# Minibinder variants against a Necator americanus START domain protein

The target is a START domain protein from Necator americanus.

Target sequence: MASLDAVAVGDEAMKDLIALVESGEDGWKELWTDDGIVFHTKKGVEPCLVDIIRCRFMLEDTDLATVKAMVTPWLPYRMQWDEILQKCELVEELDKGYRLMHHVTKKKFPLSPRDSVDVVSTVCEPNRVLVSARSVPTAGPAPTSDIIRTYQHLGAYCFCVSGEHNVEFTMYFQCDLNISAPAFIQKLIDKAKPRLMCDKAKSLRRAIKKIQIDAAHLEKW

Starting binder: SEEDRIIVELTAAAVRRLSPERRERFKRIARRLVRRGLTEEGANEAADAFPDAQARQNFLLFYVARRRRHGRPGAIRLLLELIEQ

Nothing here is measured in the lab: all structures and binding effects are computational predictions.

## D52->T and Q57->R

The thing to know about D52->T with Q57->R is that the pair greatly weakens the predicted interaction. In the incumbent, the best design so far, D52 rests against target S145. Binder Q57, on helix 4, hydrogen-bonds to the target's R114 and the backbone of P110 and S112. The variant cannot be placed reliably, perhaps partly because arginine brings a positive charge beside R114.

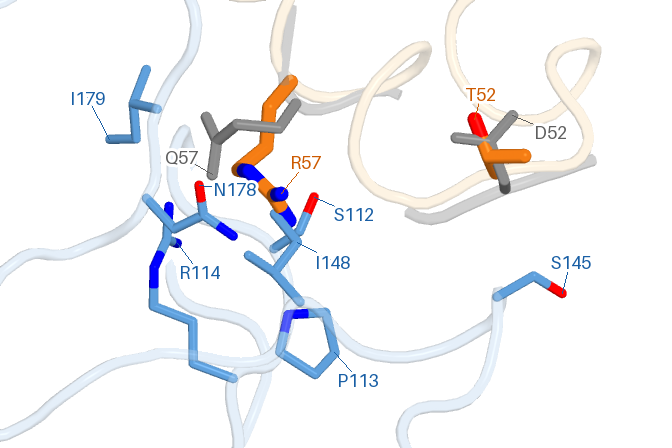
Q57->R and D52->T overlaid on the incumbent's pose near target S112, R114 and S145, with old side chains gray, new ones orange and target residues blue. The close-ups each come from a single predicted structure, whose polar contacts are dashed; the discussion ignores those that don't recur across predictions.

## N44->H, A53->M and L61->R

N44->H, A53->M and L61->R together probably make a far worse binder, according to the predictions. N44 hydrogen-bonds to target K107, A53 nestles against target residues 145 to 148, and L61 meets target I185 and I189. No dependable pose remains. Crowding at 53 and charge among the isoleucines are both plausible causes.

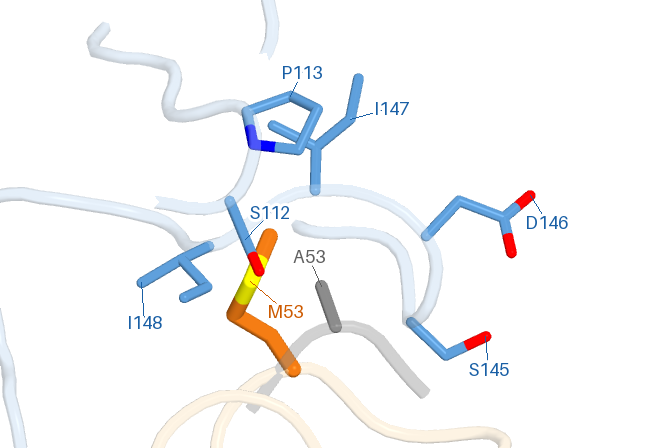
A53->M overlaid on the incumbent's pose, with target S145, D146, I147 and I148.

## I7->R, R56->S and Y63->E

With I7->R, R56->S and Y63->E introduced, predicted affinity falls sharply. The incumbent's I7 and Y63 touch target F184 and F109 respectively, while its R56 hydrogen-bonds to the backbone of target D146. Charged groups are poor partners for those nonpolar rings, and serine has little reach, which may explain why the binding mode becomes uncertain.

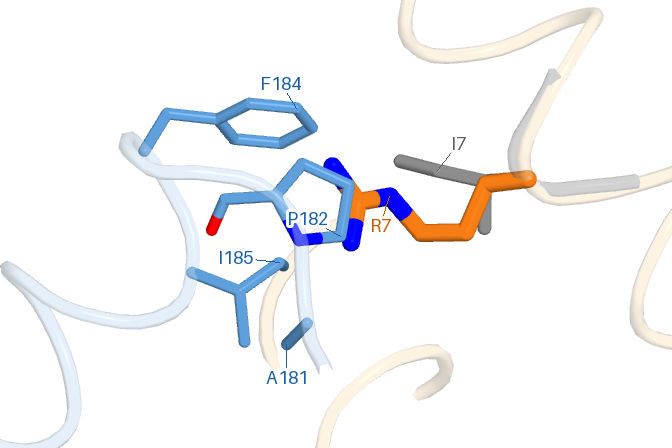
I7->R overlaid on the incumbent's pose, with target P182, F184 and I185.

## Q57->F

Q57->F on its own greatly weakens the modelled interaction. The binder's glutamine lies against target L111 and I148 while hydrogen-bonding to nearby polar groups. Phenylalanine could supply nonpolar surface but cannot make those bonds, and no convincing pose emerges. This site seems to need a slim side chain with a polar tip.

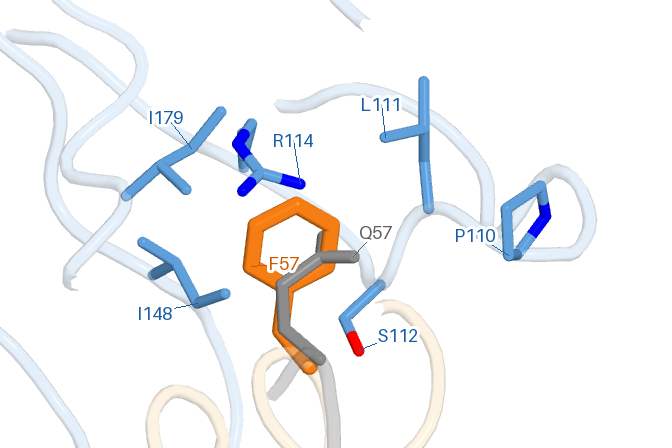
Q57->F with target P110, L111, S112, R114 and I148.

## A53->E and Q57->Y

The predicted verdict on A53->E with Q57->Y is a much worse binder, whose placement is unresolved. Tyrosine's hydroxyl sits on a bulky ring, a poor copy of glutamine's amide. Glutamate, meanwhile, adds size and negative charge where the binder's alanine adjoins target D146.

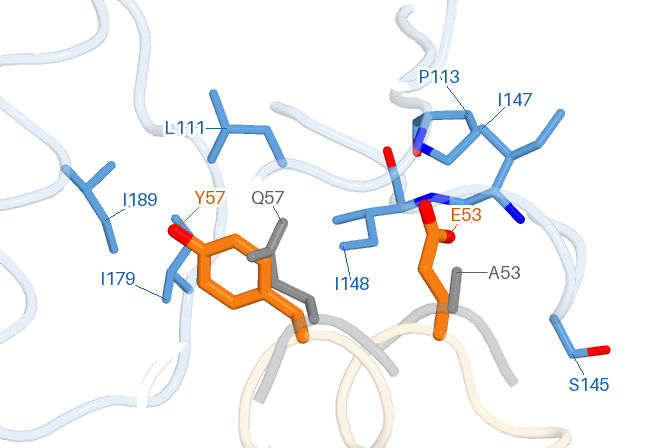
Q57->Y and A53->E overlaid on the incumbent's pose, with target L111, S145, I147 and I148.

## N58->S and L60->W

With N58->S and L60->W in place, computed affinity falls. Binder position 58 has no lasting target contact either way, and tryptophan meets target F109 and P110 just as leucine does. Around it, however, binder E40 and Y63 lose F109, and V64 loses P110. The large ring may disturb its neighbours, at a cost not repaid by new contacts: binder R56 forms a salt bridge with target D146, and binder F62 reaches target I185.

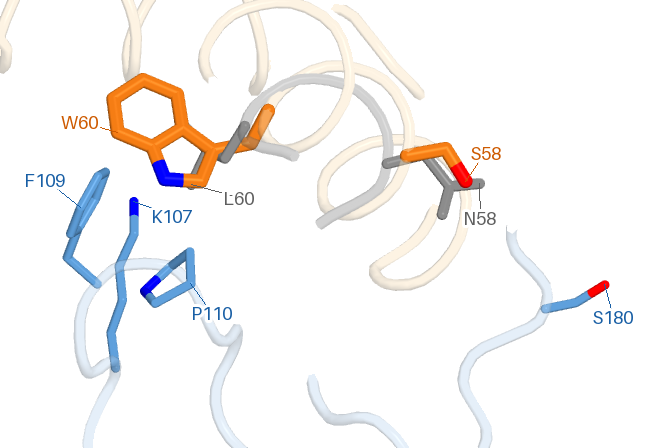
L60->W and N58->S with target K107, F109, P110 and S180.

## P51->L

The thing to know about P51->L is that it severely weakens predicted binding, leaving no trustworthy pose. Binder P51 only grazes target S145 and D146, so contacts hardly explain this. Proline restricts the backbone, and may hold the loop before helix 4 in a useful shape.

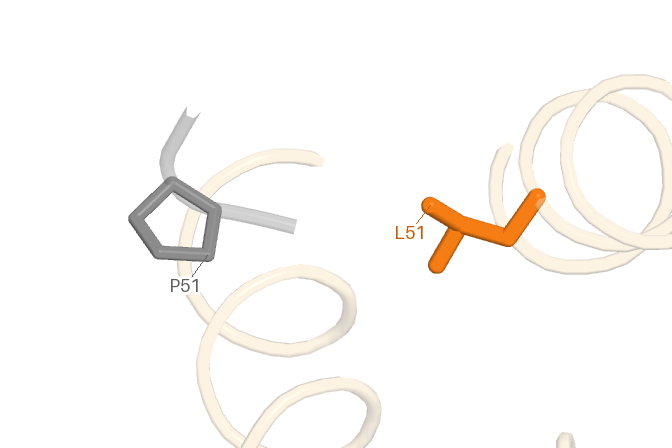
P51->L overlaid on the incumbent's pose, with no target residue near enough to draw.

## D52->N, Q54->N and L61->K

D52->N, Q54->N and L61->K read as a far worse binder in the predictions, with no settled position on the target. The first two are modest changes, at residues touching target S145 and brushing target I148, N178 and S180. The stronger suspect is lysine, which puts a charge where leucine meets target I185 and I189.

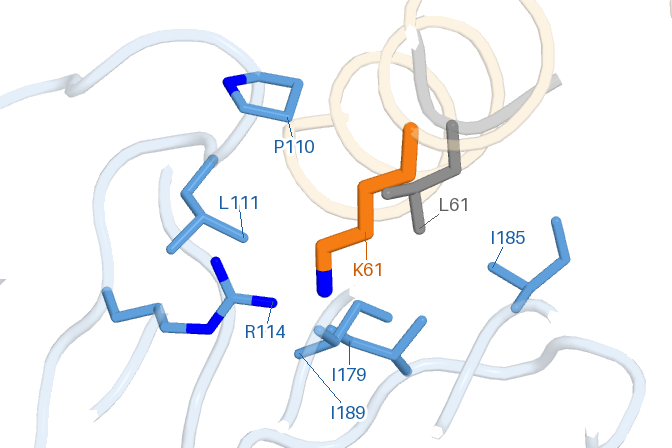
L61->K overlaid on the incumbent's pose, with target I179, I185 and I189.

## I7->L, R56->L and N58->Q

Once I7->L, R56->L and N58->Q are introduced, expected affinity drops steeply and the pose becomes unreliable. Binder position 7, beside target F184, stays hydrophobic, and N58 has no stable contact to lose. Leucine at 56 cannot hydrogen-bond to target D146, which may be the most costly change.

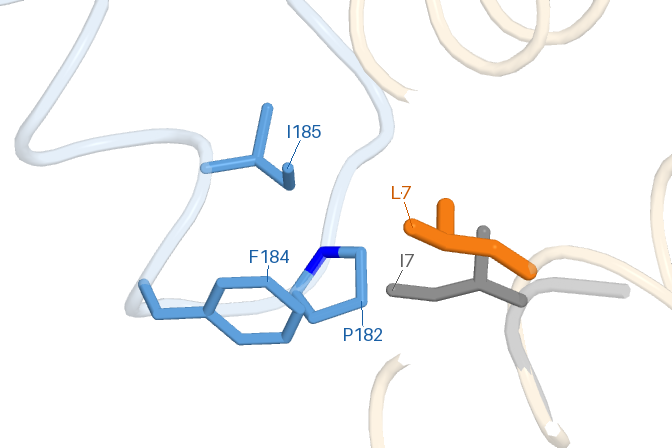
I7->L overlaid on the incumbent's pose, with target P182, F184 and I185.

## F62->L

F62->L strengthens the predicted interaction, and this variant becomes the incumbent. Neither side chain holds a consistent target contact in this comparison. Elsewhere, binder A65 gains target F184 and I185, while I7 loses target F184, A53 loses target I148, and N44 loses its hydrogen bond to target K107. The smaller leucine may let helix 4 settle differently, though these mixed changes leave the cause open.

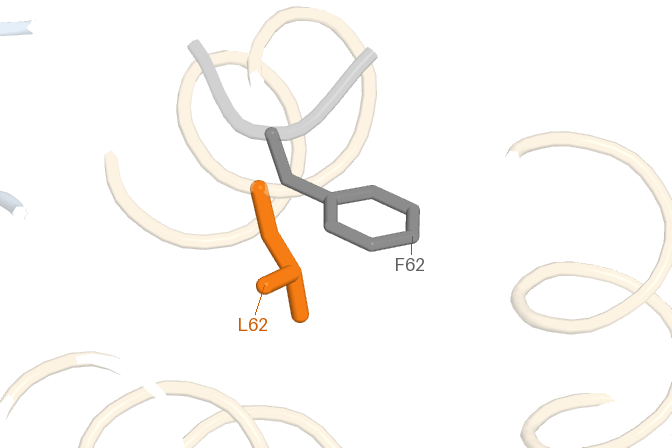
F62->L, with no target residue within drawing range.

## A43->T, P51->D and L61->E

For A43->T, P51->D and L61->E, the forecast is a much worse binder with no credible pose. In the new incumbent, A43 touches target F109, and L61 sits among target P110, I179, I185 and I189. Burying glutamate there is likely to be expensive, although losing the binder's loop proline could also be enough.

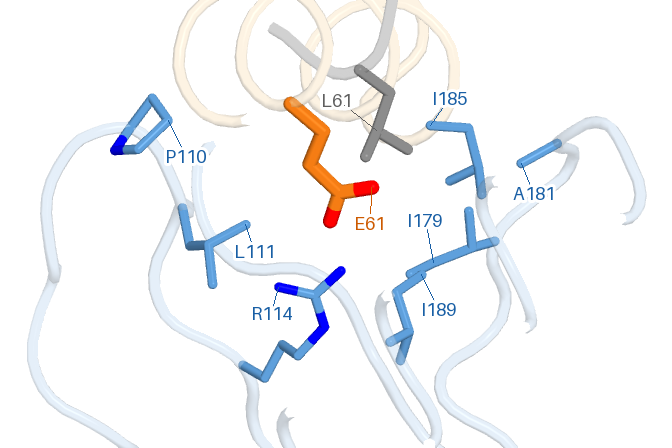
L61->E with target P110, I179, I185 and I189.

## A53->F and L61->I

With A53->F and L61->I introduced, modelled affinity plunges and the binder has no clear placement. The backbone of A53 hydrogen-bonds to that of target S145, an approach so close that a ring probably cannot fit. Isoleucine keeps position 61 hydrophobic but changes its branching, so it cannot be assumed harmless.

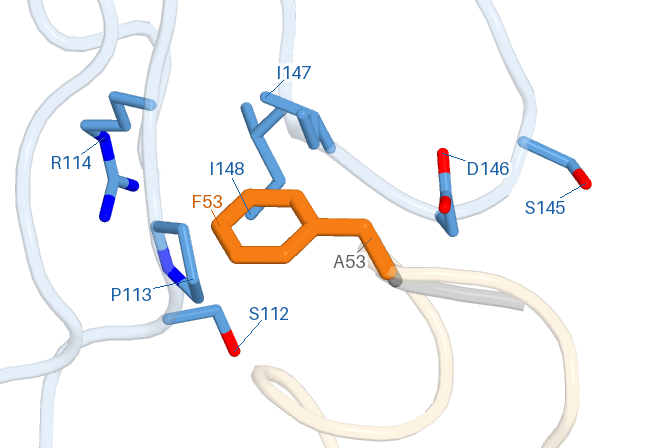
A53->F overlaid on the incumbent's pose, with target S145, D146, I147 and I148.

## R56->D, R68->D and R69->A

The thing to know about R56->D, R68->D and R69->A is that they greatly weaken the computed interaction. Binder R56 hydrogen-bonds to the backbone of target D146, R68 leans on target L188, and R69 skims target F184. The replacements shorten all three and put an acid near D146. Lost reach and charge repulsion could both account for the unresolved pose.

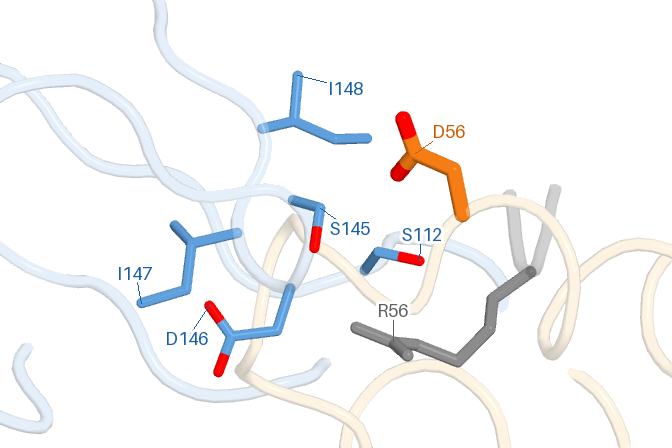
R56->D overlaid on the incumbent's pose, with target S145, D146 and I147.

## A53->L and L60->H

A53->L with L60->H is predicted to be a far worse binder, without a dependable pose. Leucine adds bulk beside target D146 and I147, while histidine brings a polar ring to target F109 and P110. Every larger residue tried at binder position 53 accompanies a steep decline, suggesting a tight space, but none is tested alone.

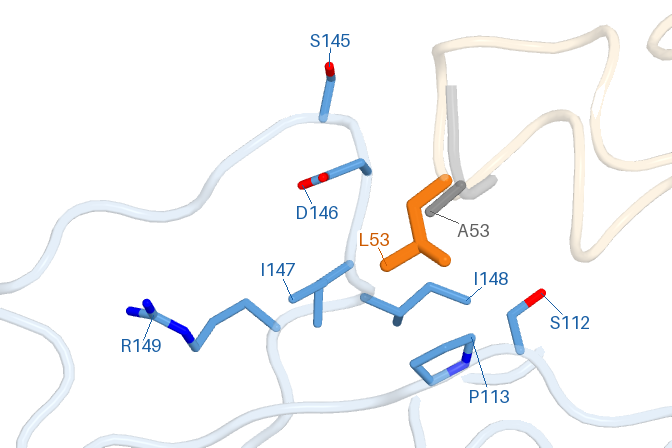
A53->L overlaid on the incumbent's pose, with target S145, D146 and I147.

## A13->R and I76->T

With A13->R and I76->T introduced, predicted affinity rises, and both carry forward into a new incumbent. Neither position, on binder helices 1 and 5, keeps contact with the target before or after. Yet binder E3, I6 and I7 gain target F184 as A65 loses it. Binder Y63 also loses target F109, and D48 loses a salt bridge to target K107. A shift of helix 1 may be responsible, but neither replacement can be credited separately.

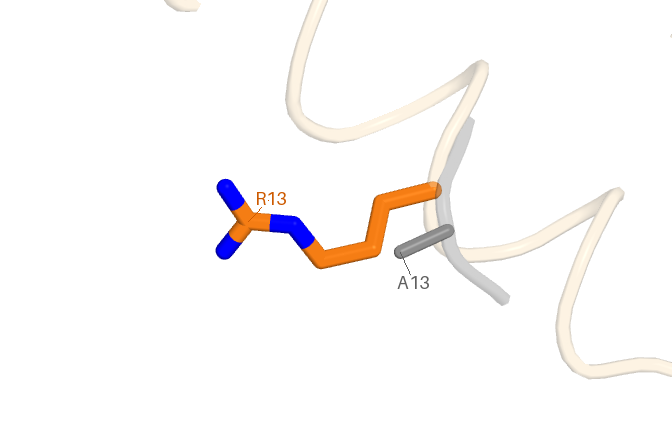
A13->R with the old binder overlaid on the new pose and no target residue near enough to draw.

## L10->K and V64->R

Together, L10->K and V64->R drastically weaken the expected interaction. Binder L10 touches target P182, and V64 fits against target F109 and P110. Both nonpolar contacts now get long, charged side chains, a likely reason that no reliable pose is found.

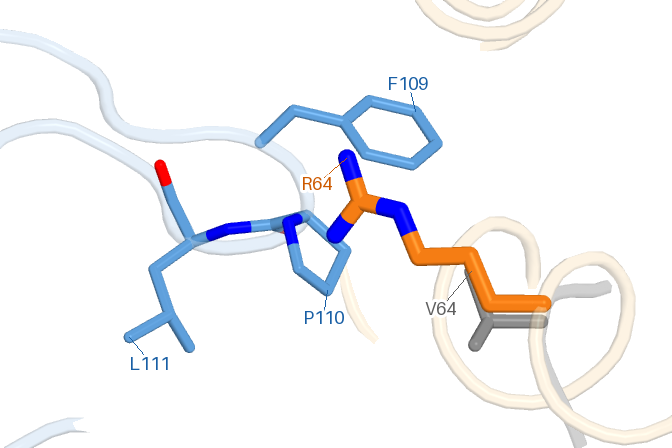
V64->R overlaid on the incumbent's pose, with target F109, P110 and L111.

## R67->A, R68->K and H70->R

R67->A, R68->K and H70->R probably make a better binder, by the predictions, and the variant takes over as incumbent. Binder positions 67 and 70 make no persistent target contact, old or new. Lysine at 68 keeps arginine's contact with target L188, presumably through its hydrocarbon stem. Binder L61 regains target I189, but the contacts do not reveal which replacement helps.

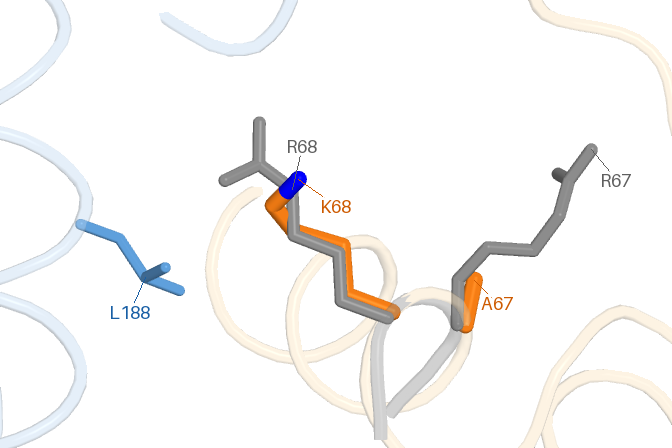
R68->K and R67->A with target L188.

## The resulting design

The best design overall carries A13->R, F62->L, R67->A, R68->K, H70->R and I76->T. It is predicted to bind far better than the start, with a confidently modelled interface in which L62 now touches target I185.

Final binder: SEEDRIIVELTARAVRRLSPERRERFKRIARRLVRRGLTEEGANEAADAFPDAQARQNFLLLYVARAKRRGRPGATRLLLELIEQ

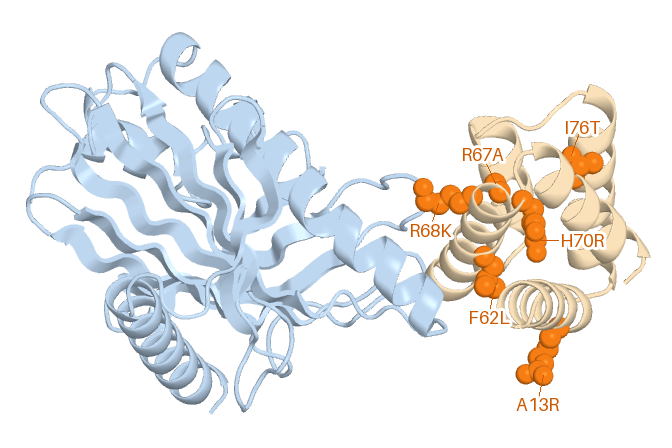
The whole final complex, with the target pale blue, the binder pale orange and side chains that differ from the start as orange spheres.

## What this target wants from a binder

The predictions favor an interface built on binder helix 4, beginning with a polar anchor. They favor a small alanine at 53 against target S145 to I148, arginine at 56 for a salt bridge to target D146, and glutamine at 57 for hydrogen bonds to target S112 and R114. Binder Q54 adds a bond to the backbone of target N178, and P51 seems to support the preceding loop. Single replacements back only Q57 and P51; the other preferences are inferred from contacts and combined changes.

Beyond the anchor, the models favor medium-sized nonpolar side chains: binder L60 and V64 on target F109 and P110, L61 on target I185 and I189, and L62 beside I185. On the flanks, binder I6, I7 and L10 cover target F184 and P182, N44 hydrogen-bonds to target K107, and a long side chain at 68 reaches target L188.

The predictions argue against bulk at 53, aromatic rings at 57, short or nonpolar residues at 56, and charges at 7, 10, 61 or 64. The gains they favor come from keeping the central contacts intact and adjusting residues at the edge of the interface or away from it.